# Mutating a minibinder against 3-dehydroquinate dehydratase

A phenylalanine on a loop, between a strand and a helix, was the landmark of this site on bacterial 3-dehydroquinate dehydratase. All structures and outcomes described here were computed predictions, untested by experiment.

Target sequence: MKFLIINGPNLNLLGKRQPEIYGRVSLDEINQQLKSLAAEYRVALEFFQSNSEGEIIDVLHRAGTDKTDIDCIILNPGALTHYSYALADAVAAISIPVIEVHLSNIYGREKFRRESVVASVATGQITGFGPASYIAAFYAALYLLGKEMRRI

Starting binder, 67 residues: DAEMSMQWRLPNGGTVTFEAELEDDDDGEIKLVLRGDGDDDDDEEVRELRDLFVAIAELFYDDFRRQ

Predicted starting complex, target first:
Amino acid sequence: MKFLIINGPNLNLLGKRQPEIYGRVSLDEINQQLKSLAAEYRVALEFFQSNSEGEIIDVLHRAGTDKTDIDCIILNPGALTHYSYALADAVAAISIPVIEVHLSNIYGREKFRRESVVASVATGQITGFGPASYIAAFYAALYLLGKEMRRI
Amino acid sequence: DAEMSMQWRLPNGGTVTFEAELEDDDDGEIKLVLRGDGDDDDDEEVRELRDLFVAIAELFYDDFRRQ
């Protein structure tokens, strides 16, 4: 079982830029938390971050081929969320489940009451848990693939 | 609504939405408030998604209280 974690534009600066808005936890720290969790559940992880819409689209296309063993994608599209129909089309074109994540509640912060353009084609969307949005998406991916989530 | 949410696309093309919020009560304590679609008598898939969301929101709340 393998998950691909995709982070869109500017997320390489997480924890460094505007920590009062985006928090103090870096992308590397989030990835370490995901690695620790994945080891517990015997999940392989692949990580990709790019500031290029086209590179993210190309990665999505490659993940959708039968040459990869990727079972689920966890995608933080950054600002592409709000306007990139090209990204949304790429998500819709592949059969792999895509779980969209955001650290903050995108619907309350920027006066947007409207949907993400990705949400309409994603399997699910999780927002507002800070770094734990990725942890939540990991558990959601386990649920989609029939793996029992650890109870607390 | 500045809190937490999960939105999920069902196989039938519909969506379900679950929300969580941290609220101050009259005693100055912080409480977790859950809202969302579906109830215990709904479709099994909706109940399982709700249970997943509740579990995640409770993990987040427990971490919040420990700080």
């Amino acid at each position: 079982m393998k998950f691909l974690i995709i982070n869109g534009p500017n997320l390489n600066l997480l924890g460094k830029r505007q920590p009062e808005i985006y928090g103090r936890v870096s992308l590397d720290e989030i990835n370490q938390q995901l690695k620790s969790l994945a080891a517990e559940y015997r999940v392989a992880l692949e990580f990709f971050q790019s500031n290029s819409e086209g590179e993210i689209i190309d990665v999505l296309h490659r993940a959708g081929t039968d040459k990869t063993d990727i079972d689920c994608i966890i995608l933080n599209p950054g600002a592409l969320t709000h306007y990139s129909y090209a990204l949304a089309d790429a998500v819709a074109a592949i059969s792999i489940p895509v779980i969209e994540v955001h650290l903050s509640n995108i619907y309350g912060r920027e006066k947007f009451r409207r949907e993400s353009v990705v949400a309409s084609v994603a399997t699910g969307q999780i927002t507002g848990f800070g770094p734990a949005s990725y942890i939540a998406a990991f558990y959601a991916a386990l649920y989609l693939l029939g793996k029992e989530m650890r109870r607390i | 609504d500045a809190e937490m949410s999960m939105q999920w696309r069902l196989p039938n093309g519909g969506t379900v939405t679950f929300e969580a919020e941290l609220e101050d009560d009259d005693d100055g304590e912080i409480k977790l408030v859950l809202r969302g679609d579906g109830d215990d008598d709904d479709d099994e898939e909706v109940r399982e998604l709700r249970d997943l969301f509740v579990a995640i929101a409770e993990l987040f709340y427990d971490d919040f209280r420990r700080q």

That phenylalanine, the target's F129, lay against the binder's M4, F53, I56, A57 and F60. The binder's first strand paired through the backbones of S5, Q7 and R9 with target T127, Q125 and T123, while its helix rested on target A136, A140 and Y143. Each trial mutated the incumbent, meaning the best design so far.

## Trial 1: M6->Y/Q7->W

On the binder's strand, M6 lay against target I126, and Q7 shared backbone hydrogen bonding with target Q125. The predicted interaction suffered greatly. Y6 still met I126, and W7 kept the pairing while spreading over target A119, G124 and Q125, but binder S5 lost its side-chain hydrogen bond to target T127. The adjacent bulky rings may have strained the strand despite the added contacts.

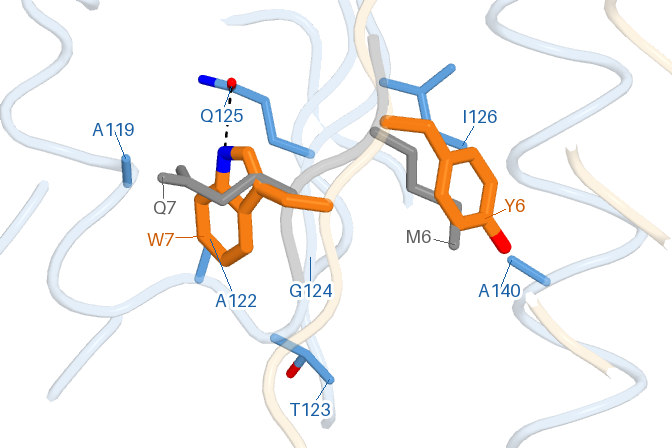
M6->Y/Q7->W, with old side chains in gray, new ones in orange, and target residues including A119, G124, Q125 and I126 in blue. These views use one predicted model apiece and draw its polar contacts as dashes; some don't hold up in repeat predictions, and the text doesn't count them.

## Trial 2: Q7->R/F53->H

Binder Q7 paired with target Q125, and F53, on the helix, leaned on target F129. This variant was predicted to bind more tightly and became the incumbent. R7 kept the pairing and H53 only grazed F129, while binder M6 reached F129 and I56 reached target I135. A smaller ring at 53 may have let its neighbours settle, but neither mutation was tested alone.

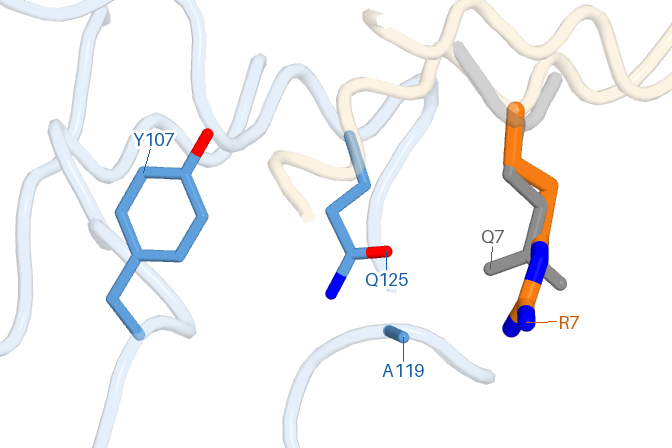
Q7->R beside target Y107, A119 and Q125.

## Trial 3: R7->Q/W8->H

Binder R7 paired with target Q125, and W8 nestled among target I99, G124, I126 and A140. After these mutations, the predicted affinity was far lower. The binder could not be placed reliably. Since glutamine at 7 had allowed a defined complex in the starting design, the likelier cause was replacing a broad, hydrophobic indole with a small, polar ring.

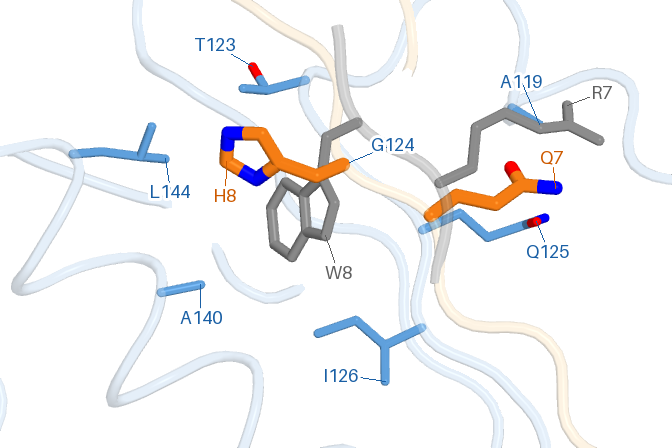
R7->Q/W8->H laid onto the earlier design's pose, near target G124, Q125, I126 and A140.

## Trial 4: L52->M

L52, on the binder's helix, sat against target Y139 and A140. With methionine there, the modelled hold on the target was much looser. M52 met A140 and Y143, the binder shifted, and its M6 and I56 left target F129. Leucine's branched shape probably seated the helix in a way that a flexible, unbranched chain could not.

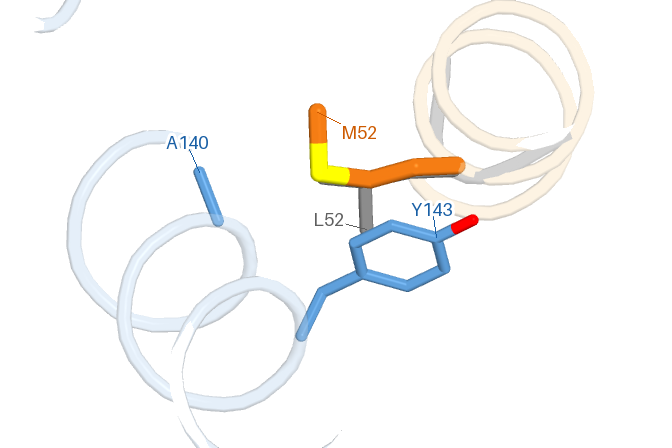
L52->M near target A140 and Y143, with the old binder laid onto the new pose.

## Trial 5: R9->K

R9, on the binder's strand, hydrogen-bonded to the backbone of target S120 and both paired with and rested on target T123. The predicted interaction was essentially unaffected, and the incumbent stayed. K9 kept the hydrogen bonds and leaned on target A122, suggesting that either long, positively charged side chain could serve this stretch of backbone.

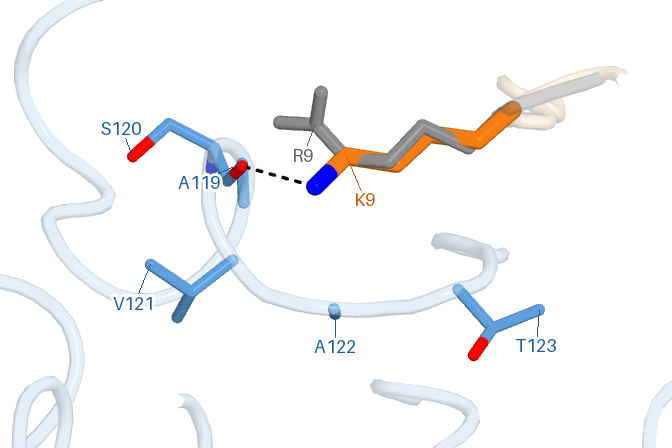
R9->K beside target S120, A122 and T123.

## Trial 6: E3->I/M4->Y

Early in the binder's strand, E3 brushed target T127 and G128, and M4 covered target G128 and F129. Binding was computed to be looser than the incumbent's. I3 made only faint contact and Y4 kept methionine's partners, but binder S5 lost its side-chain bond to T127 and I56 left target I135. Those losses may have mattered, though neither mutation could be singled out.

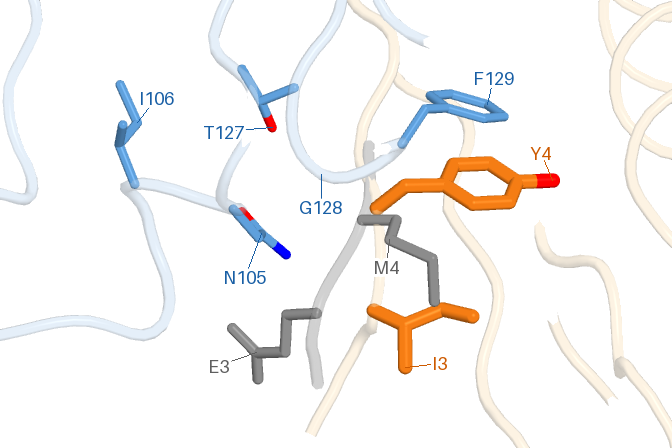
E3->I/M4->Y near target N105, T127, G128 and F129.

## Trial 7: R7->Y/L52->A

Binder R7 paired with the backbone of target Q125, and L52 pressed on target Y139 and A140. After the pair of mutations, the expected affinity was much lower. No dependable binding arrangement emerged. Alanine plausibly left a gap between the helices, in keeping with the sensitivity of position 52 in trial 4, but the tyrosine may also have contributed.

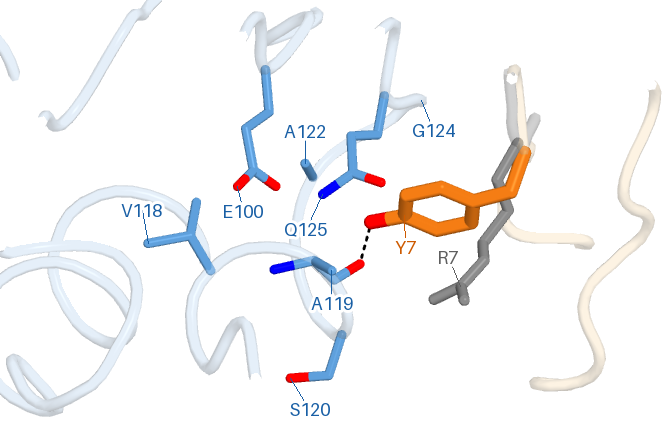
R7->Y with target residues including E100, A119, G124 and Q125.

## Trial 8: A2->E/E48->D

Binder A2, in a loop, had no lasting contact with the target, while E48, on the helix, lay along target Y143. The change left the predicted hold far looser. There was no trustworthy placement from which to read contacts. Aspartate is shorter than glutamate and less favorable in a helix, which offered a possible reason, although the new charge at position 2 could not be excluded.

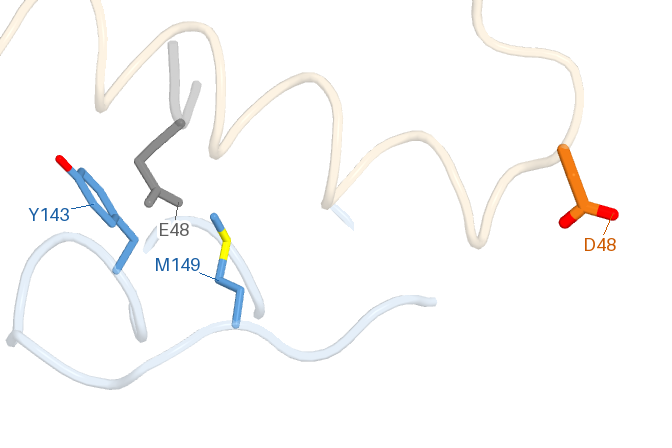
E48->D laid onto the earlier design's pose, near target Y143 and M149.

## Trial 9: E3->Q/L59->M

Binder E3 skimmed target T127 and G128, and L59, on the helix, just reached target A132. The modelled interaction was about unchanged, so neither mutation was kept. Q3 remained as lightly engaged as glutamate, while M59 settled against target I135. These peripheral positions seemed to tolerate conservative replacements.

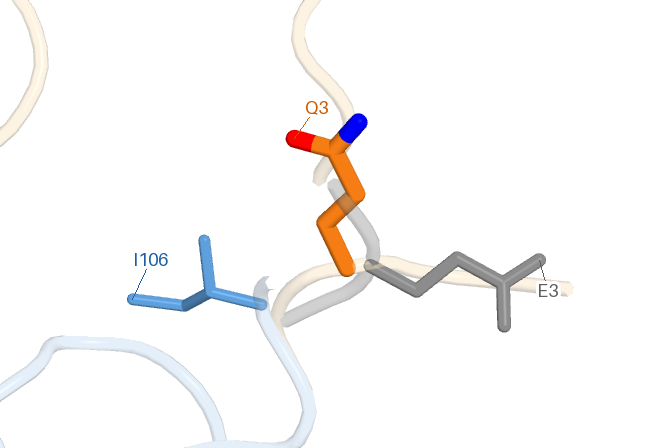
E3->Q beside target I106.

## Trial 10: L52->Y/L59->I

On the binder's helix, L52 contacted target Y139 and A140, and L59 grazed target A132. The variant was predicted to bind far more loosely than the incumbent. Y52 kept leucine's partners, added target M149 and hydrogen-bonded to the backbone of target A136, while I59 met target I152. However, binder S5 lost its side-chain bond to target T127, and I56 left target I135. Tyrosine was perhaps too large for this seat, though its effect was not isolated.

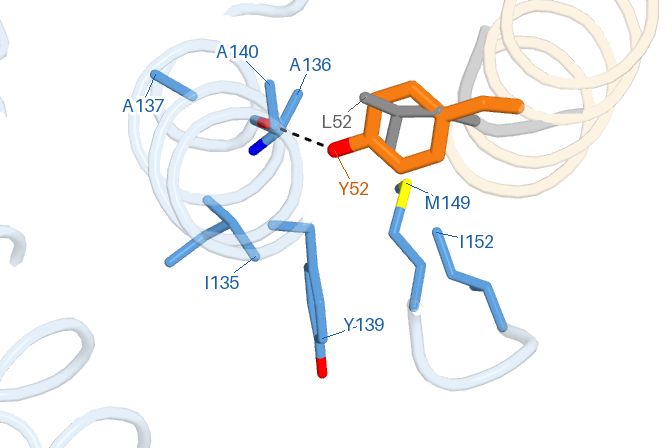
L52->Y among target A136, Y139, A140 and M149.

## Trial 11: E3->R/R7->Q

Binder E3 lightly touched target T127 and G128, and R7 paired with target Q125. After these substitutions, the computed affinity was lower. R3 gained a backbone hydrogen bond to target N105 and Q7 kept the pairing, but binder I56 lost target I135. That contact had arrived with R7 in trial 2, hinting that the arginine helped, although a second mutation accompanied it each time.

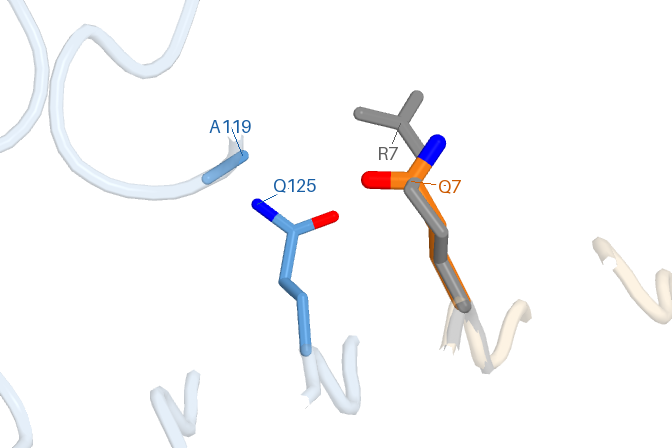
R7->Q beside target A119 and Q125.

## Trial 12: P11->K

P11 sat in a binder loop just past the first strand, without persistent target contact. With lysine there, the predicted hold was tighter, and this variant became the incumbent. K11 made no steady contact either, so the contacts did not explain the gain. Removing proline's backbone constraint may have eased the end of the strand.

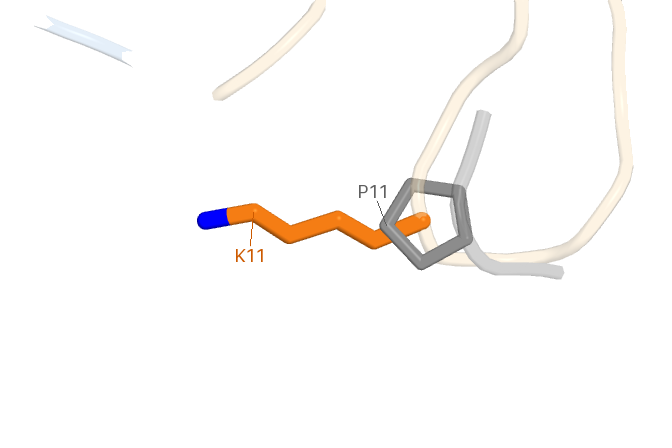
P11->K, with no target residue close enough to be drawn.

## Trial 13: S5->Y/W8->V

Binder S5 hydrogen-bonded to target T127 through backbone and side chain, and W8 lay among target I99, G124, I126 and A140. The predicted interaction suffered severely. Y5 kept the backbone pairing and bonded to target Q125, but V8 met only target Y143, and binder M6 left target F129. As in trial 3, a smaller residue at 8 probably left hydrophobic surface uncovered, though again it did not come alone.

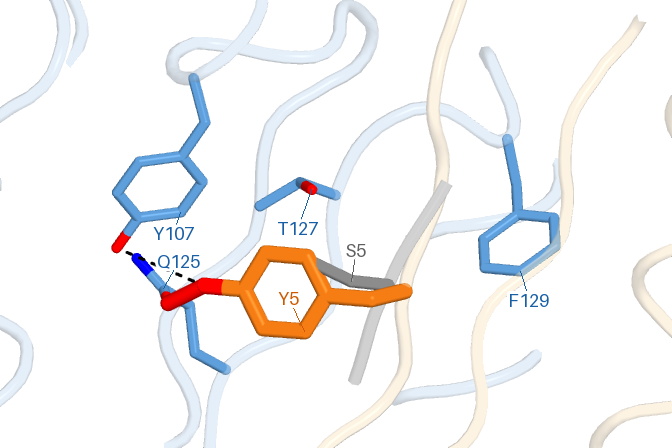
S5->Y near target Y107, Q125, T127 and F129.

## Trial 14: R9->K

In the incumbent now carrying K11, R9 still bonded to the backbones of target S120 and T123. The lysine variant's predicted binding was on par with the incumbent's, and arginine stayed. K9 again preserved those bonds and rested on target A122, supporting the idea that arginine's guanidinium group was not specifically required.

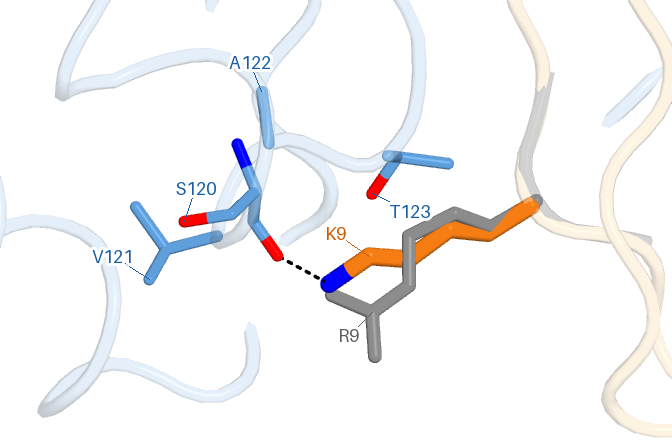
R9->K alongside target S120, V121, A122 and T123.

## Trial 15: E48->D/A55->P

On the binder's helix, E48 rested on target Y143 and A55 on target I152. After both were replaced, the modelled affinity was far lower. The complex had no reliable geometry. Proline lacks the amide hydrogen that a helix needs and could have kinked it, but E48->D had also been part of the large loss in trial 8, so either or both may have been responsible.

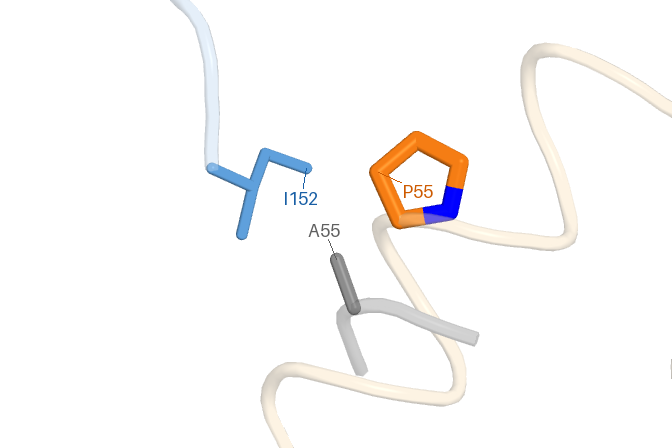
A55->P beside target I152.

## Trial 16: L49->V

L49, on the binder's helix, made only glancing contact with target Y143. The mutation's predicted effect was a much looser hold. V49 still grazed Y143, but the binder moved: M4 left target G128, M6 left target F129, and S5 lost its side-chain bond to target T127. Valine, shorter and less suited to helices, may have disturbed how the binder's helix supported its strand.

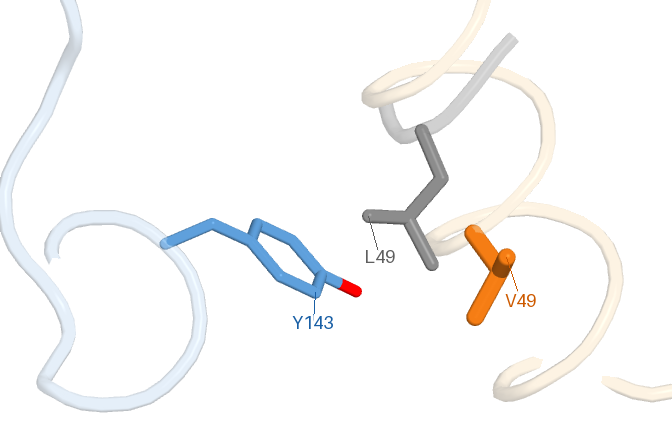
L49->V beside target Y143.

## Trial 17: I56->M/F60->Y

Further along the binder's helix, I56 touched target F129, A132, I135, A136 and I152, and F60 leaned on F129. The predicted interaction benefited, and both mutations were carried forward. M56 kept those partners except I152, Y60 stayed on F129, and binder W8 regained contact with target T123. Flexible methionine may have fitted this hydrophobic patch better, or tyrosine may have suited its edge; the trial did not separate them.

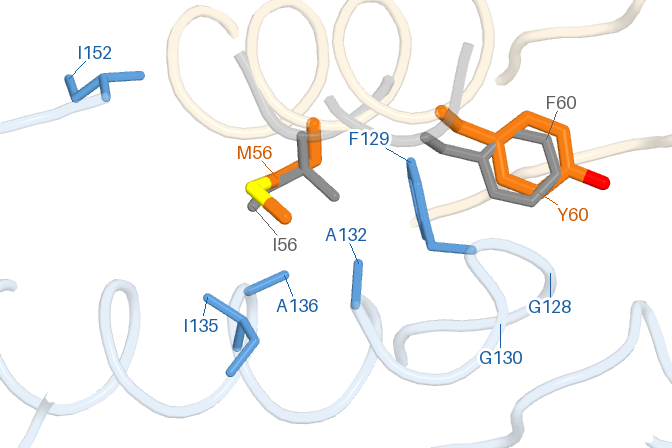
I56->M/F60->Y near target F129, A132, I135, A136 and I152.

## Trial 18: F64->Y

F64, near the end of the binder's helix, had no regular contact with the target. Binding was expected to be about level with that of the incumbent, which was retained. Y64 did not engage the target either, so its added hydroxyl presumably had little to act on.

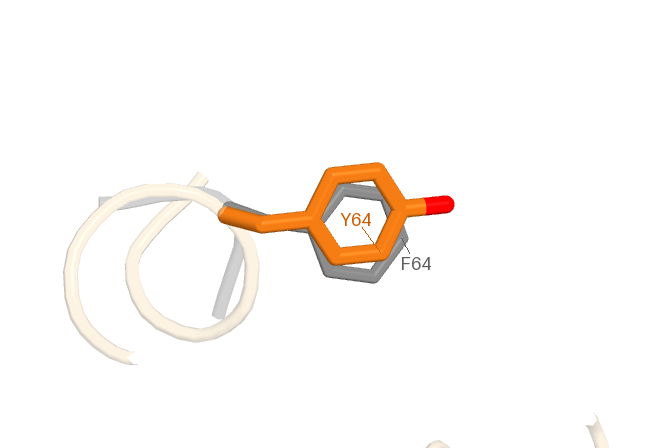
F64->Y, with no target residue near enough to appear.

## Trial 19: H53->Y/A57->F

H53 and A57, a helical turn apart on the binder, each brushed target F129. After both were enlarged, the predicted affinity was much lower. Y53 pressed on F129 while F57 hardly reached it. On the binder's strand, M6 lost F129, W8 lost target I126, and S5 lost its side-chain bond to target T127. The added bulk probably crowded the strand out of position.

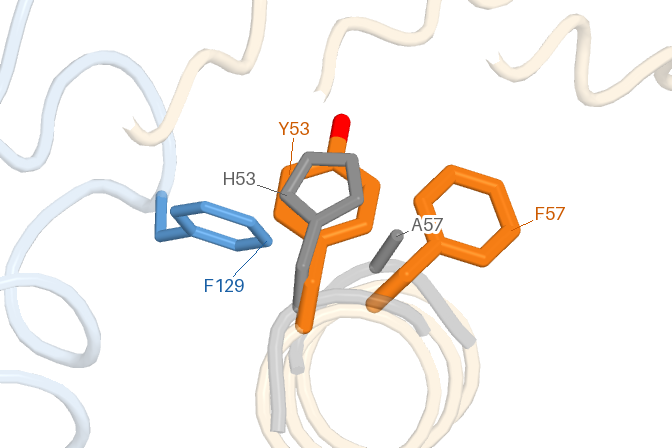
H53->Y/A57->F beside target F129.

## The resulting design

The best design overall came from trial 17 and carried Q7->R/P11->K/F53->H/I56->M/F60->Y. It was predicted to bind far better than the starting design, and its interface was modelled with confidence.

Final sequence: DAEMSMRWRLKNGGTVTFEAELEDDDDGEIKLVLRGDGDDDDDEEVRELRDLHVAMAELYYDDFRRQ

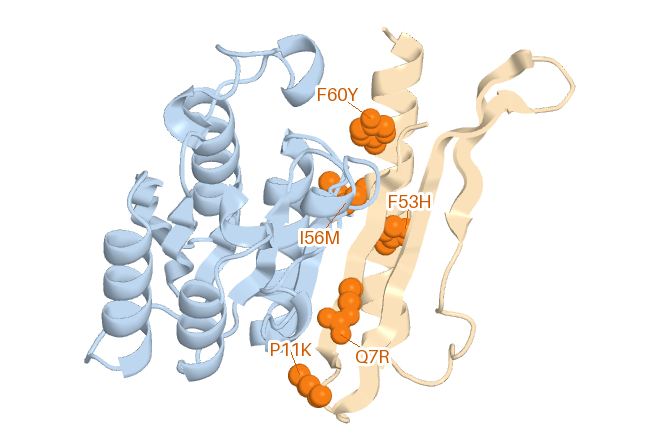
The whole final complex, with the target in pale blue, the binder in pale orange, and side chains that differ from the start as orange spheres.

## What the target wanted

The predictions favored a binder strand paired through positions 5, 7 and 9 with target T127, Q125 and T123. They favored serine at 5, whose side-chain bond to T127 vanished in many weaker variants, and a large aromatic residue, tryptophan, at 8 against target I99, I126 and A140. Arginine and lysine served about equally at 9. Arginine at 7 came with one gain, and lysine in place of proline at 11 gave another without steady target contact.

Around target F129, the favored arrangement had flexible methionines at binder positions 4, 6 and 56, an aromatic ring at 60, and the more modest histidine and alanine at 53 and 57. Along the target's helix, single mutations supported leucine at binder 49 and 52, while the case for glutamate at 48 and alanine at 55 rested on paired mutations.

The predictions argued against shrinking W8, reshaping L49 or L52, putting aspartate at 48 or proline at 55, and crowding new aromatic rings onto the binder's strand or around target F129. Extra local contacts often came with weaker predicted binding when the strand's existing contacts were disturbed.